Student: How does an antibody grip a surface that mixes small residues and exposed backbone with scattered charges and a few hydrophobic side chains? That is the problem at this site on a calcium-binding protein from Pseudomonas.

The target sequence is: MATINGNNNANTLTGGAPADTLNGQGGNDTLDGGAGNDLLIGGRGNDTYRFGLGYGADVVDNSGGTNNDVDVIALISINASDIRLYRIGNDLVLTLLASGETLTVSQYFLDADHAIDRTSELNLPIDNR

The starting antibody Fv is: VH: EVKLEESGAELVRPGASVTLSCAASGYTFTDYFIHWVKQPPVGGLEWIGTLVPEFDDAAYNQNFKGRATLTADKSSSTAYMELRSLTSEDSAVYYCTRIKLFYYDGGYVASFYYWGQGTSVTVSS VL: DIQMTQSPSSLSASLGGKVTITCQSSQDIKNYIGWYQHKPGKGPRLLIHYASKLAPDIPSRFSGSGSGRDYSFSISNLEPEDTATYYCLQLLTYSKTFGAGTKLELK

A model of the two together, with the target as the first chain:
Amino acid sequence: MATINGNNNANTLTGGAPADTLNGQGGNDTLDGGAGNDLLIGGRGNDTYRFGLGYGADVVDNSGGTNNDVDVIALISINASDIRLYRIGNDLVLTLLASGETLTVSQYFLDADHAIDRTSELNLPIDNR
Amino acid sequence: EVKLEESGAELVRPGASVTLSCAASGYTFTDYFIHWVKQPPVGGLEWIGTLVPEFDDAAYNQNFKGRATLTADKSSSTAYMELRSLTSEDSAVYYCTRIKLFYYDGGYVASFYYWGQGTSVTVSS
Amino acid sequence: DIQMTQSPSSLSASLGGKVTITCQSSQDIKNYIGWYQHKPGKGPRLLIHYASKLAPDIPSRFSGSGSGRDYSFSISNLEPEDTATYYCLQLLTYSKTFGAGTKLELK
Repeated sequence: MATINGNNNANTLTGGAPADTLNGQGGNDTLDGGAGNDLLIGGRGNDTYRFGLGYGADVVDNSGGTNNDVDVIALISINASDIRLYRIGNDLVLTLLASGETLTVSQYFLDADHAIDRTSELNLPIDNR
Repeated sequence: EVKLEESGAELVRPGASVTLSCAASGYTFTDYFIHWVKQPPVGGLEWIGTLVPEFDDAAYNQNFKGRATLTADKSSSTAYMELRSLTSEDSAVYYCTRIKLFYYDGGYVASFYYWGQGTSVTVSS
Repeated sequence: DIQMTQSPSSLSASLGGKVTITCQSSQDIKNYIGWYQHKPGKGPRLLIHYASKLAPDIPSRFSGSGSGRDYSFSISNLEPEDTATYYCLQLLTYSKTFGAGTKLELK
């Protein structure tokens, strides 16, 4: 288990096989937890969270952003039809139908500062419920 | 140990419906999907659908959409598949299966690893 | 949906020999392919996954290879218990697709 910290510049943070914590801090960061059940903290800035088959059960903490940030989920090697979006409390859970692996966006429904603005790669709209 | 225990053999008439069960044990039922697979007497295996037990949601093979319904009973940790409007082409062995995530260098690999013993359905007049 | 073209449909081989089965997908499946053994009265058994990774407790005489759209599966040093039907499966997309199967009989 490792903690990987960025700085206030744009960073690309890549985790290892064990559960990792990736903290982008400021800047427009790309966070790729890799395998393991990772905690991804984008912080301020327009951050991209990578997710796909083999990533396990990752959690995004998007609390450090503002509603002017454009944060994005990048789906790796999978299509929009391969996922389901669910709500648990205030969390958004993105689930891969092929494997059951998940990306949980903590407190997504709490307010705009926690929201992910879109899913990139496929330009999926975020569920507006 | 993870175990999937399927219901017993069924003999049914054409046009009827059948409901098959898959009782799960050895893990938290809502943490994993249950997938259903058809093995006809002639021909290959065919995926029918995937049940998401936590949300009682499902995705279906287009060939079975409208004829198959997958449901979950969380209190008994049991998945169900209803097949409607049965014909002789539905005579088959039906399996439930669950993913296991295997760790290798560079990531997880998801595979159908746990299987039920299969339920034989015979549709005959 | 991704089509999986498996060949041959049947094989006959000698004990101690080697067989090779192929699957071609209609699009790049990025190594998300598994190979399964199926015997009557039992659920399928995972042998190889992620194109080339041996499943737990599977002997190394089973092997897999390939990438992109073209994948192969081989059994060497054939034993009597290898009589079975073998399937490839793509597990990239939600609509899982099996190959048509290869029935292996030993002489």

Tutor: Both the structures and the outcomes here are computed, so each mutation's effect is a prediction and not a measurement. HC and LC mark the heavy and light chains, numbered sequentially rather than by an antibody scheme. Each variant is compared with the reference, the best design up to that point.

Student: HC D57, in CDR-H2, forms a salt bridge with target R84, and it lies against target Y86 and hydrogen-bonds to it. What does HC D57→E do?

Tutor: It ranks far lower, and the starting design remains the reference. The variant has no reliable predicted placement, so its contacts cannot be read. Glutamate keeps the charge but adds a methylene, which probably puts the carboxylate out of position to serve both partners.

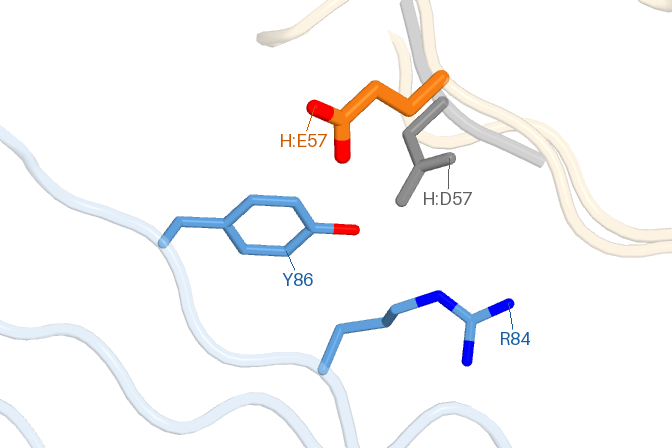
HC D57→E is overlaid on the earlier pose near target R84 and Y86, with the old side chain gray, the new one orange and target residues blue. In every panel, a dashed line is a polar contact in that particular model; a bond that most other predictions lack is treated as absent in the text.

Student: HC G106, in CDR-H3, has no consistent contact with the target. What about HC G106→M?

Tutor: This ranks higher and becomes the reference. The methionine makes no consistent contact either, and HC Y108 loses its contact with target A35, so the contacts do not explain the gain. Replacing glycine might restrict the loop's shape, but that is a guess.

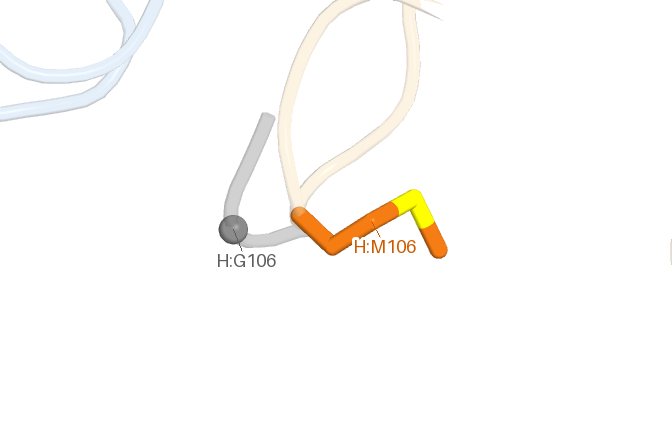
HC G106→M is shown, with no target residue near enough to draw.

Student: Its neighbor HC G107 only grazes target A35 and G54. How does HC G107→N fare?

Tutor: The ranking hardly moves, so glycine stays. Asparagine brushes the same residues and target L53. HC Y103 and Y108 gain contact with target A35, while LC K30 loses target S77. The new side chain seems to fit without finding a firm partner.

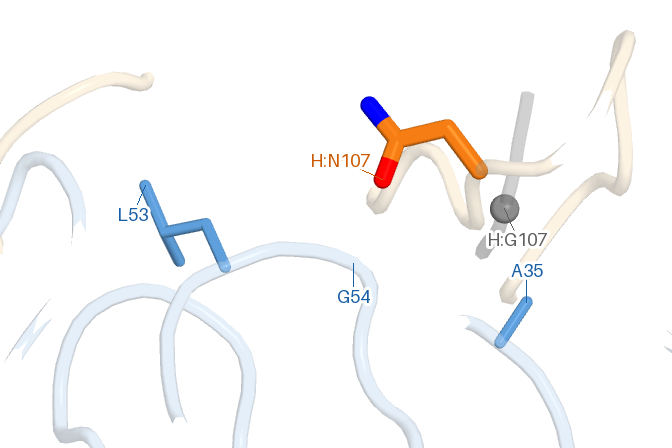
HC G107→N is shown with target A35, L53 and G54.

Student: In the reference, LC Y32 of CDR-L1 rests against target L53. And LC Y32→F?

Tutor: It ranks about the same and is not kept. Phenylalanine rests on that leucine too, which suggests that the ring supplies the contact and the hydroxyl adds little.

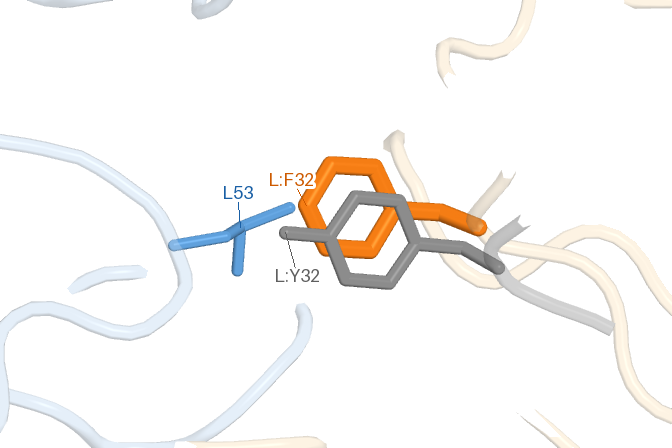
LC Y32→F is shown with target L53.

Student: In CDR-H1, HC D31 has no regular target partner, while HC F33 sits against target T95, L97 and G100. What happens with HC D31→K/F33→L?

Tutor: The pair ranks higher, and both mutations join the reference. Leucine keeps target L97 and G100 but gives up T95, and the lysine finds no regular partner. HC Y103 and Y108 gain target A35, while LC Y94 loses its packing against target D82. Leucine may fit this patch better, or lysine may suit a target with a net negative charge. Since they change together, neither can take the credit.

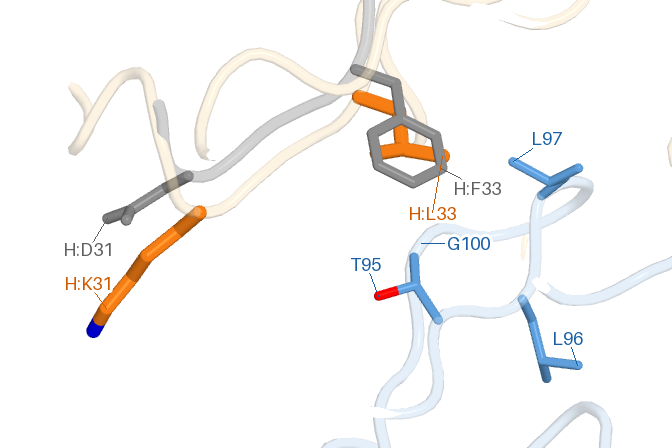
HC D31→K/F33→L is shown with target T95, L96, L97 and G100.

Student: Back at HC G107, with its light touch on target A35 and G54, what does HC G107→Y give?

Tutor: A higher rank, so tyrosine is carried forward. It hydrogen-bonds to target D32 and lies against target D32, G34, G54 and Y55. Its neighbors engage too: HC M106 meets target T14 and makes a backbone-to-backbone hydrogen bond with target A35, and HC Y108 hydrogen-bonds to the backbone of target G36. Glycines leave the target's backbone open to a flat ring. That coverage, along with the reach to the aspartate, may be why tyrosine helps where the shorter asparagine does not.

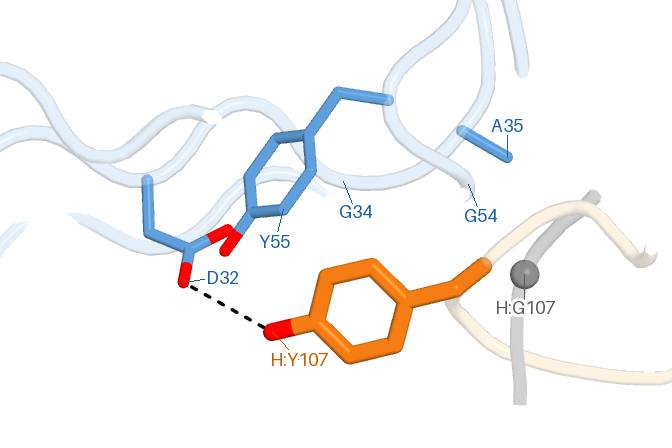
HC G107→Y is shown with target D32, G34, A35, G54 and Y55.

Student: HC A59, in CDR-H2, is just within reach of target R84 and L97. What comes of HC A59→H?

Tutor: The variant ranks level with the reference, which keeps alanine. Histidine hydrogen-bonds to target R84 and leans on target L97. There appears to be room here, but added contacts need not improve predicted binding.

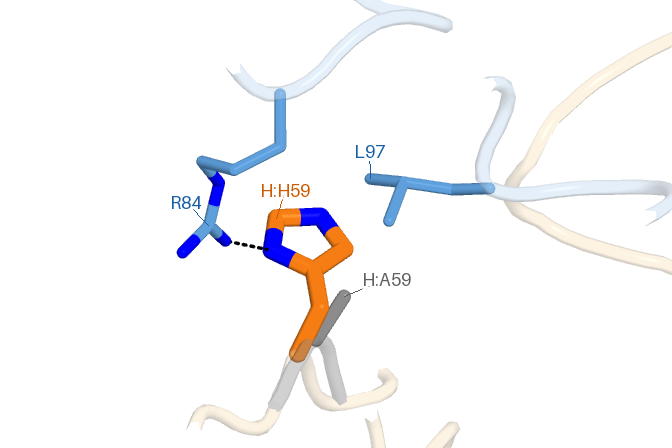
HC A59→H is shown with target R84 and L97.

Student: Take that alanine again, along with LC L92 of CDR-L3, which skims target L53, S77, I78, D82 and A98. How does HC A59→D/LC L92→F do?

Tutor: It ranks far lower and is dropped, with no dependable model of the complex. The aspartate might repel nearby HC D57 or sit badly beside target L97, or the rigid phenylalanine might crowd the residues that leucine skims. Either mutation, or both, could be responsible.

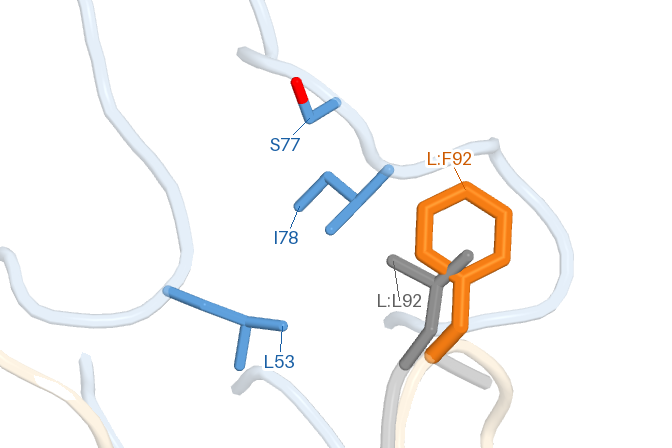
The LC L92→F mutation of this pair is shown with target L53, S77 and I78.

Student: LC K96, also in CDR-L3, hydrogen-bonds to the backbone of target L97 and touches target A98. What about LC K96→Q?

Tutor: There is no real change in rank, and lysine stays. Glutamine only grazes those residues, but LC L91 picks up target A98 and LC Y94 regains its packing against target D82. Either the lysine's hydrogen bond contributes little or these neighbors make up for it.

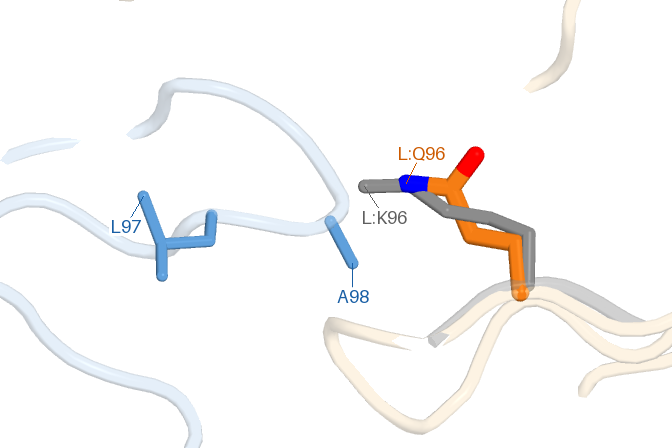
LC K96→Q is shown with target L97 and A98.

Student: HC F55, in CDR-H2, lies against target Y86 and I88. What is the effect of HC F55→Y?

Tutor: The two rank alike, so phenylalanine remains. Tyrosine meets the same residues. The ring presumably does the work on this hydrophobic patch, and the hydroxyl is simply accommodated.

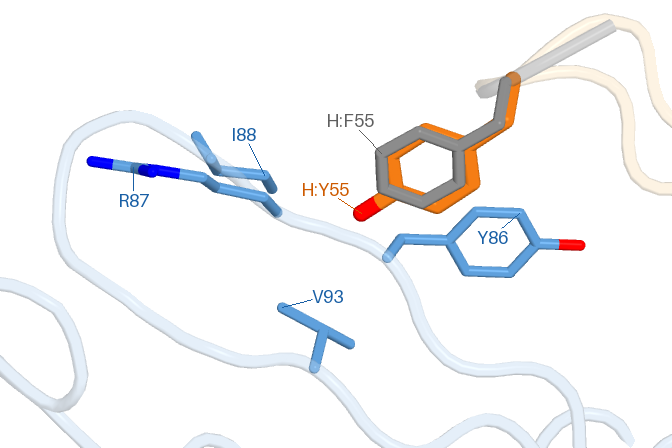
HC F55→Y is shown with target Y86, R87, I88 and V93.

Student: And HC A59→L, at the alanine on the fringe of target R84 and L97?

Tutor: That leaves the ranking essentially unchanged and is not adopted. Leucine settles against target L97, while HC D57 adds packing against target R84 and LC T93 against target D82. As with histidine, filling this space seems to be allowed but unrewarded.

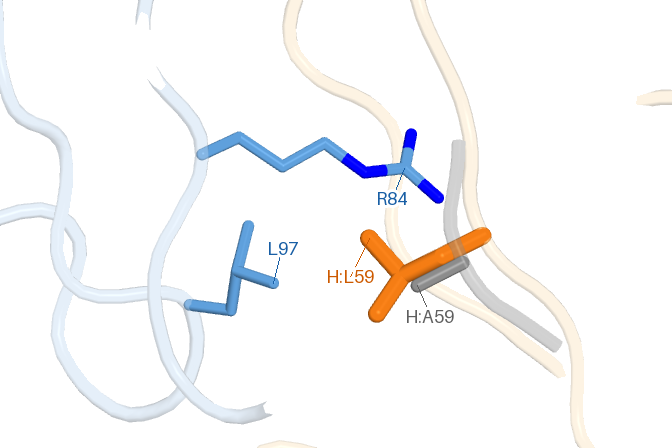
HC A59→L is shown with target R84 and L97.

Student: HC L101, in CDR-H3, contacts target E101. How does HC L101→F compare?

Tutor: It ties with the reference, near enough, and leucine stays. The ring keeps target E101 and extends to target S99. Both are polar, so extra hydrophobic surface may have little to gain there.

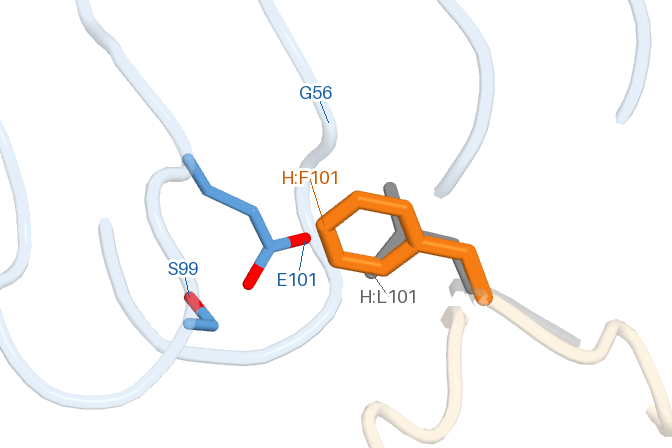
HC L101→F is shown with target G56, S99 and E101.

Student: Returning to HC F55 and its contacts with target Y86 and I88, what does HC F55→L do?

Tutor: This one ranks lower and is set aside. Leucine holds target Y86 but no longer reaches I88. HC V52 and D57 also lose their contacts with target Y86, including the aspartate's hydrogen bond, though LC Y94 gains target S81. Since phenylalanine and tyrosine both serve, an aromatic ring probably spans the patch and helps seat the rest of the loop.

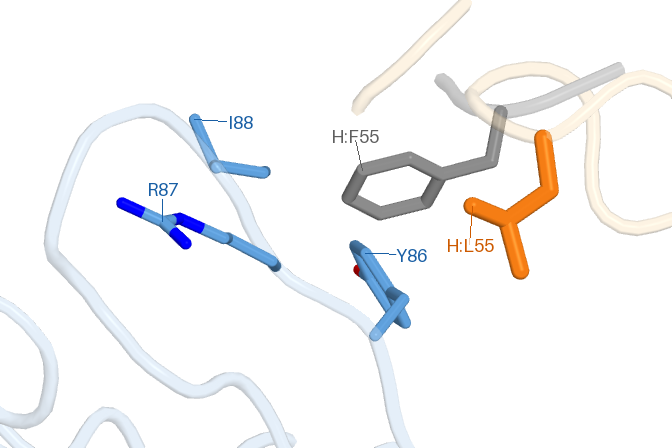
HC F55→L is shown with target Y86, R87 and I88.

Student: What if HC L101, lying against target E101, is changed by HC L101→Y?

Tutor: The rank is much the same, and so the reference stands. Tyrosine touches target S99 and E101 and hydrogen-bonds to the backbone of S99, while LC Y94 gains target S81. With leucine, phenylalanine and tyrosine all comparable, the position seems indifferent among these large side chains.

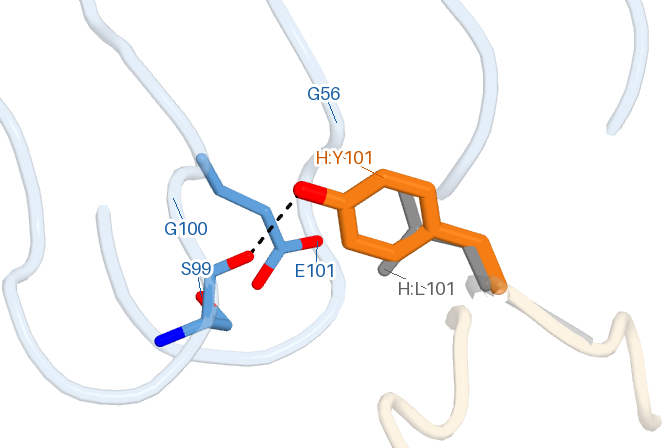
HC L101→Y is shown with target G56, S99, G100 and E101.

Student: HC L33 sits on target L97 and G100, and HC Y103 of CDR-H3 on target A35. What happens with HC L33→G/Y103→T?

Tutor: The pair ranks far lower and is discarded. No trustworthy binding arrangement emerges. Both mutations remove bulk, and glycine also loosens the backbone, so lost packing is a plausible cause, though the share of each is unknown.

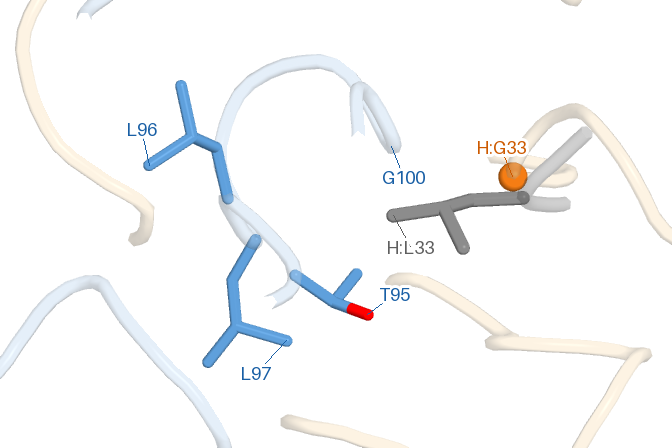
The HC L33→G mutation of this pair is shown with target T95, L96, L97 and G100.

Student: HC Y108 covers target A35, G36, G54, Y55 and G56. It hydrogen-bonds to the backbone of target G36, and its own backbone pairs with that of target G54. What about HC Y108→Q?

Tutor: Glutamine ranks far lower, so tyrosine is retained. The new residue has no lasting target contact, and the antibody shifts position. HC F102 now meets target V93 and T102 and makes a backbone hydrogen bond with target G100. Meanwhile HC L33 loses target G100, HC L101 loses target E101, and HC A58 loses its backbone hydrogen bond to target R84. The tyrosine ring likely anchors the loop on these glycine-rich turns in a way that a flexible amide cannot.

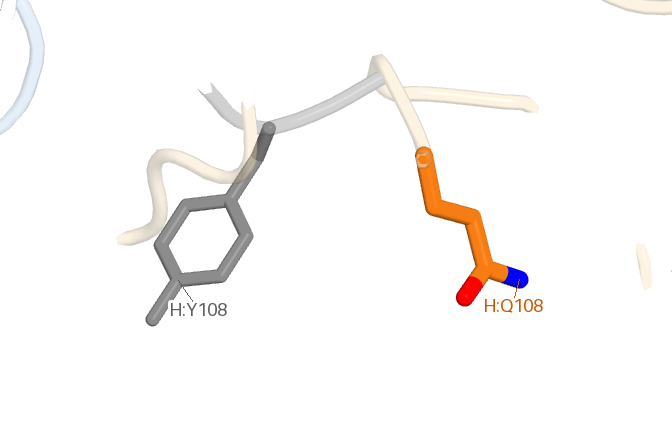
HC Y108→Q is shown with the old binder overlaid on the new pose and no target residue near enough to draw.

Student: Which design comes out best overall?

Tutor: The one carrying HC D31→K/F33→L/G106→M/G107→Y. It ranks far higher than the start, and its interface is predicted with confidence.

Its sequence is: VH: EVKLEESGAELVRPGASVTLSCAASGYTFTKYLIHWVKQPPVGGLEWIGTLVPEFDDAAYNQNFKGRATLTADKSSSTAYMELRSLTSEDSAVYYCTRIKLFYYDMYYVASFYYWGQGTSVTVSS VL: DIQMTQSPSSLSASLGGKVTITCQSSQDIKNYIGWYQHKPGKGPRLLIHYASKLAPDIPSRFSGSGSGRDYSFSISNLEPEDTATYYCLQLLTYSKTFGAGTKLELK

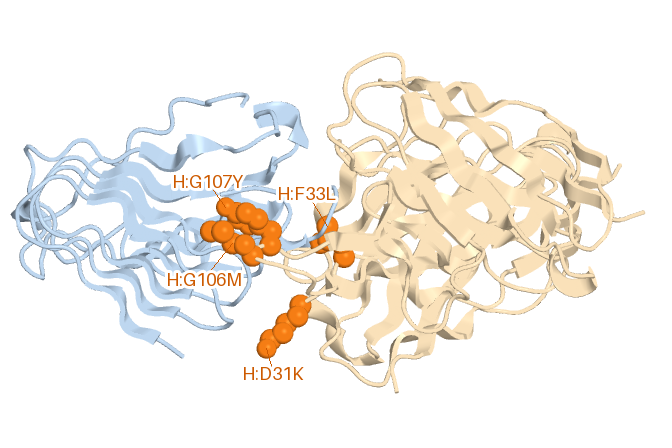
The whole final complex is shown with the target pale blue, the binder pale orange and side chains that differ from the start as orange spheres.

Student: So what does this target want from a binder?

Tutor: The predictions favor tyrosines at HC 107 and 108, lying over the target's glycine-rich turns and hydrogen-bonding to target D32 and the G36 backbone. They favor an aromatic ring at HC 55 across target Y86 and I88, and a short aspartate at HC 57 for target R84 and Y86. Methionine is preferred to glycine at HC 106, and HC K31 and L33 are supported as a pair. HC 59, HC 101, LC 32 and LC 96 accept the single mutations tried, without gain.

The changes to avoid are lengthening HC D57 and replacing the rings at HC 55 or 108 with leucine or glutamine, respectively. The predictions also disfavor shrinking HC 33 and 103 together, and combining aspartate at HC 59 with phenylalanine at LC 92.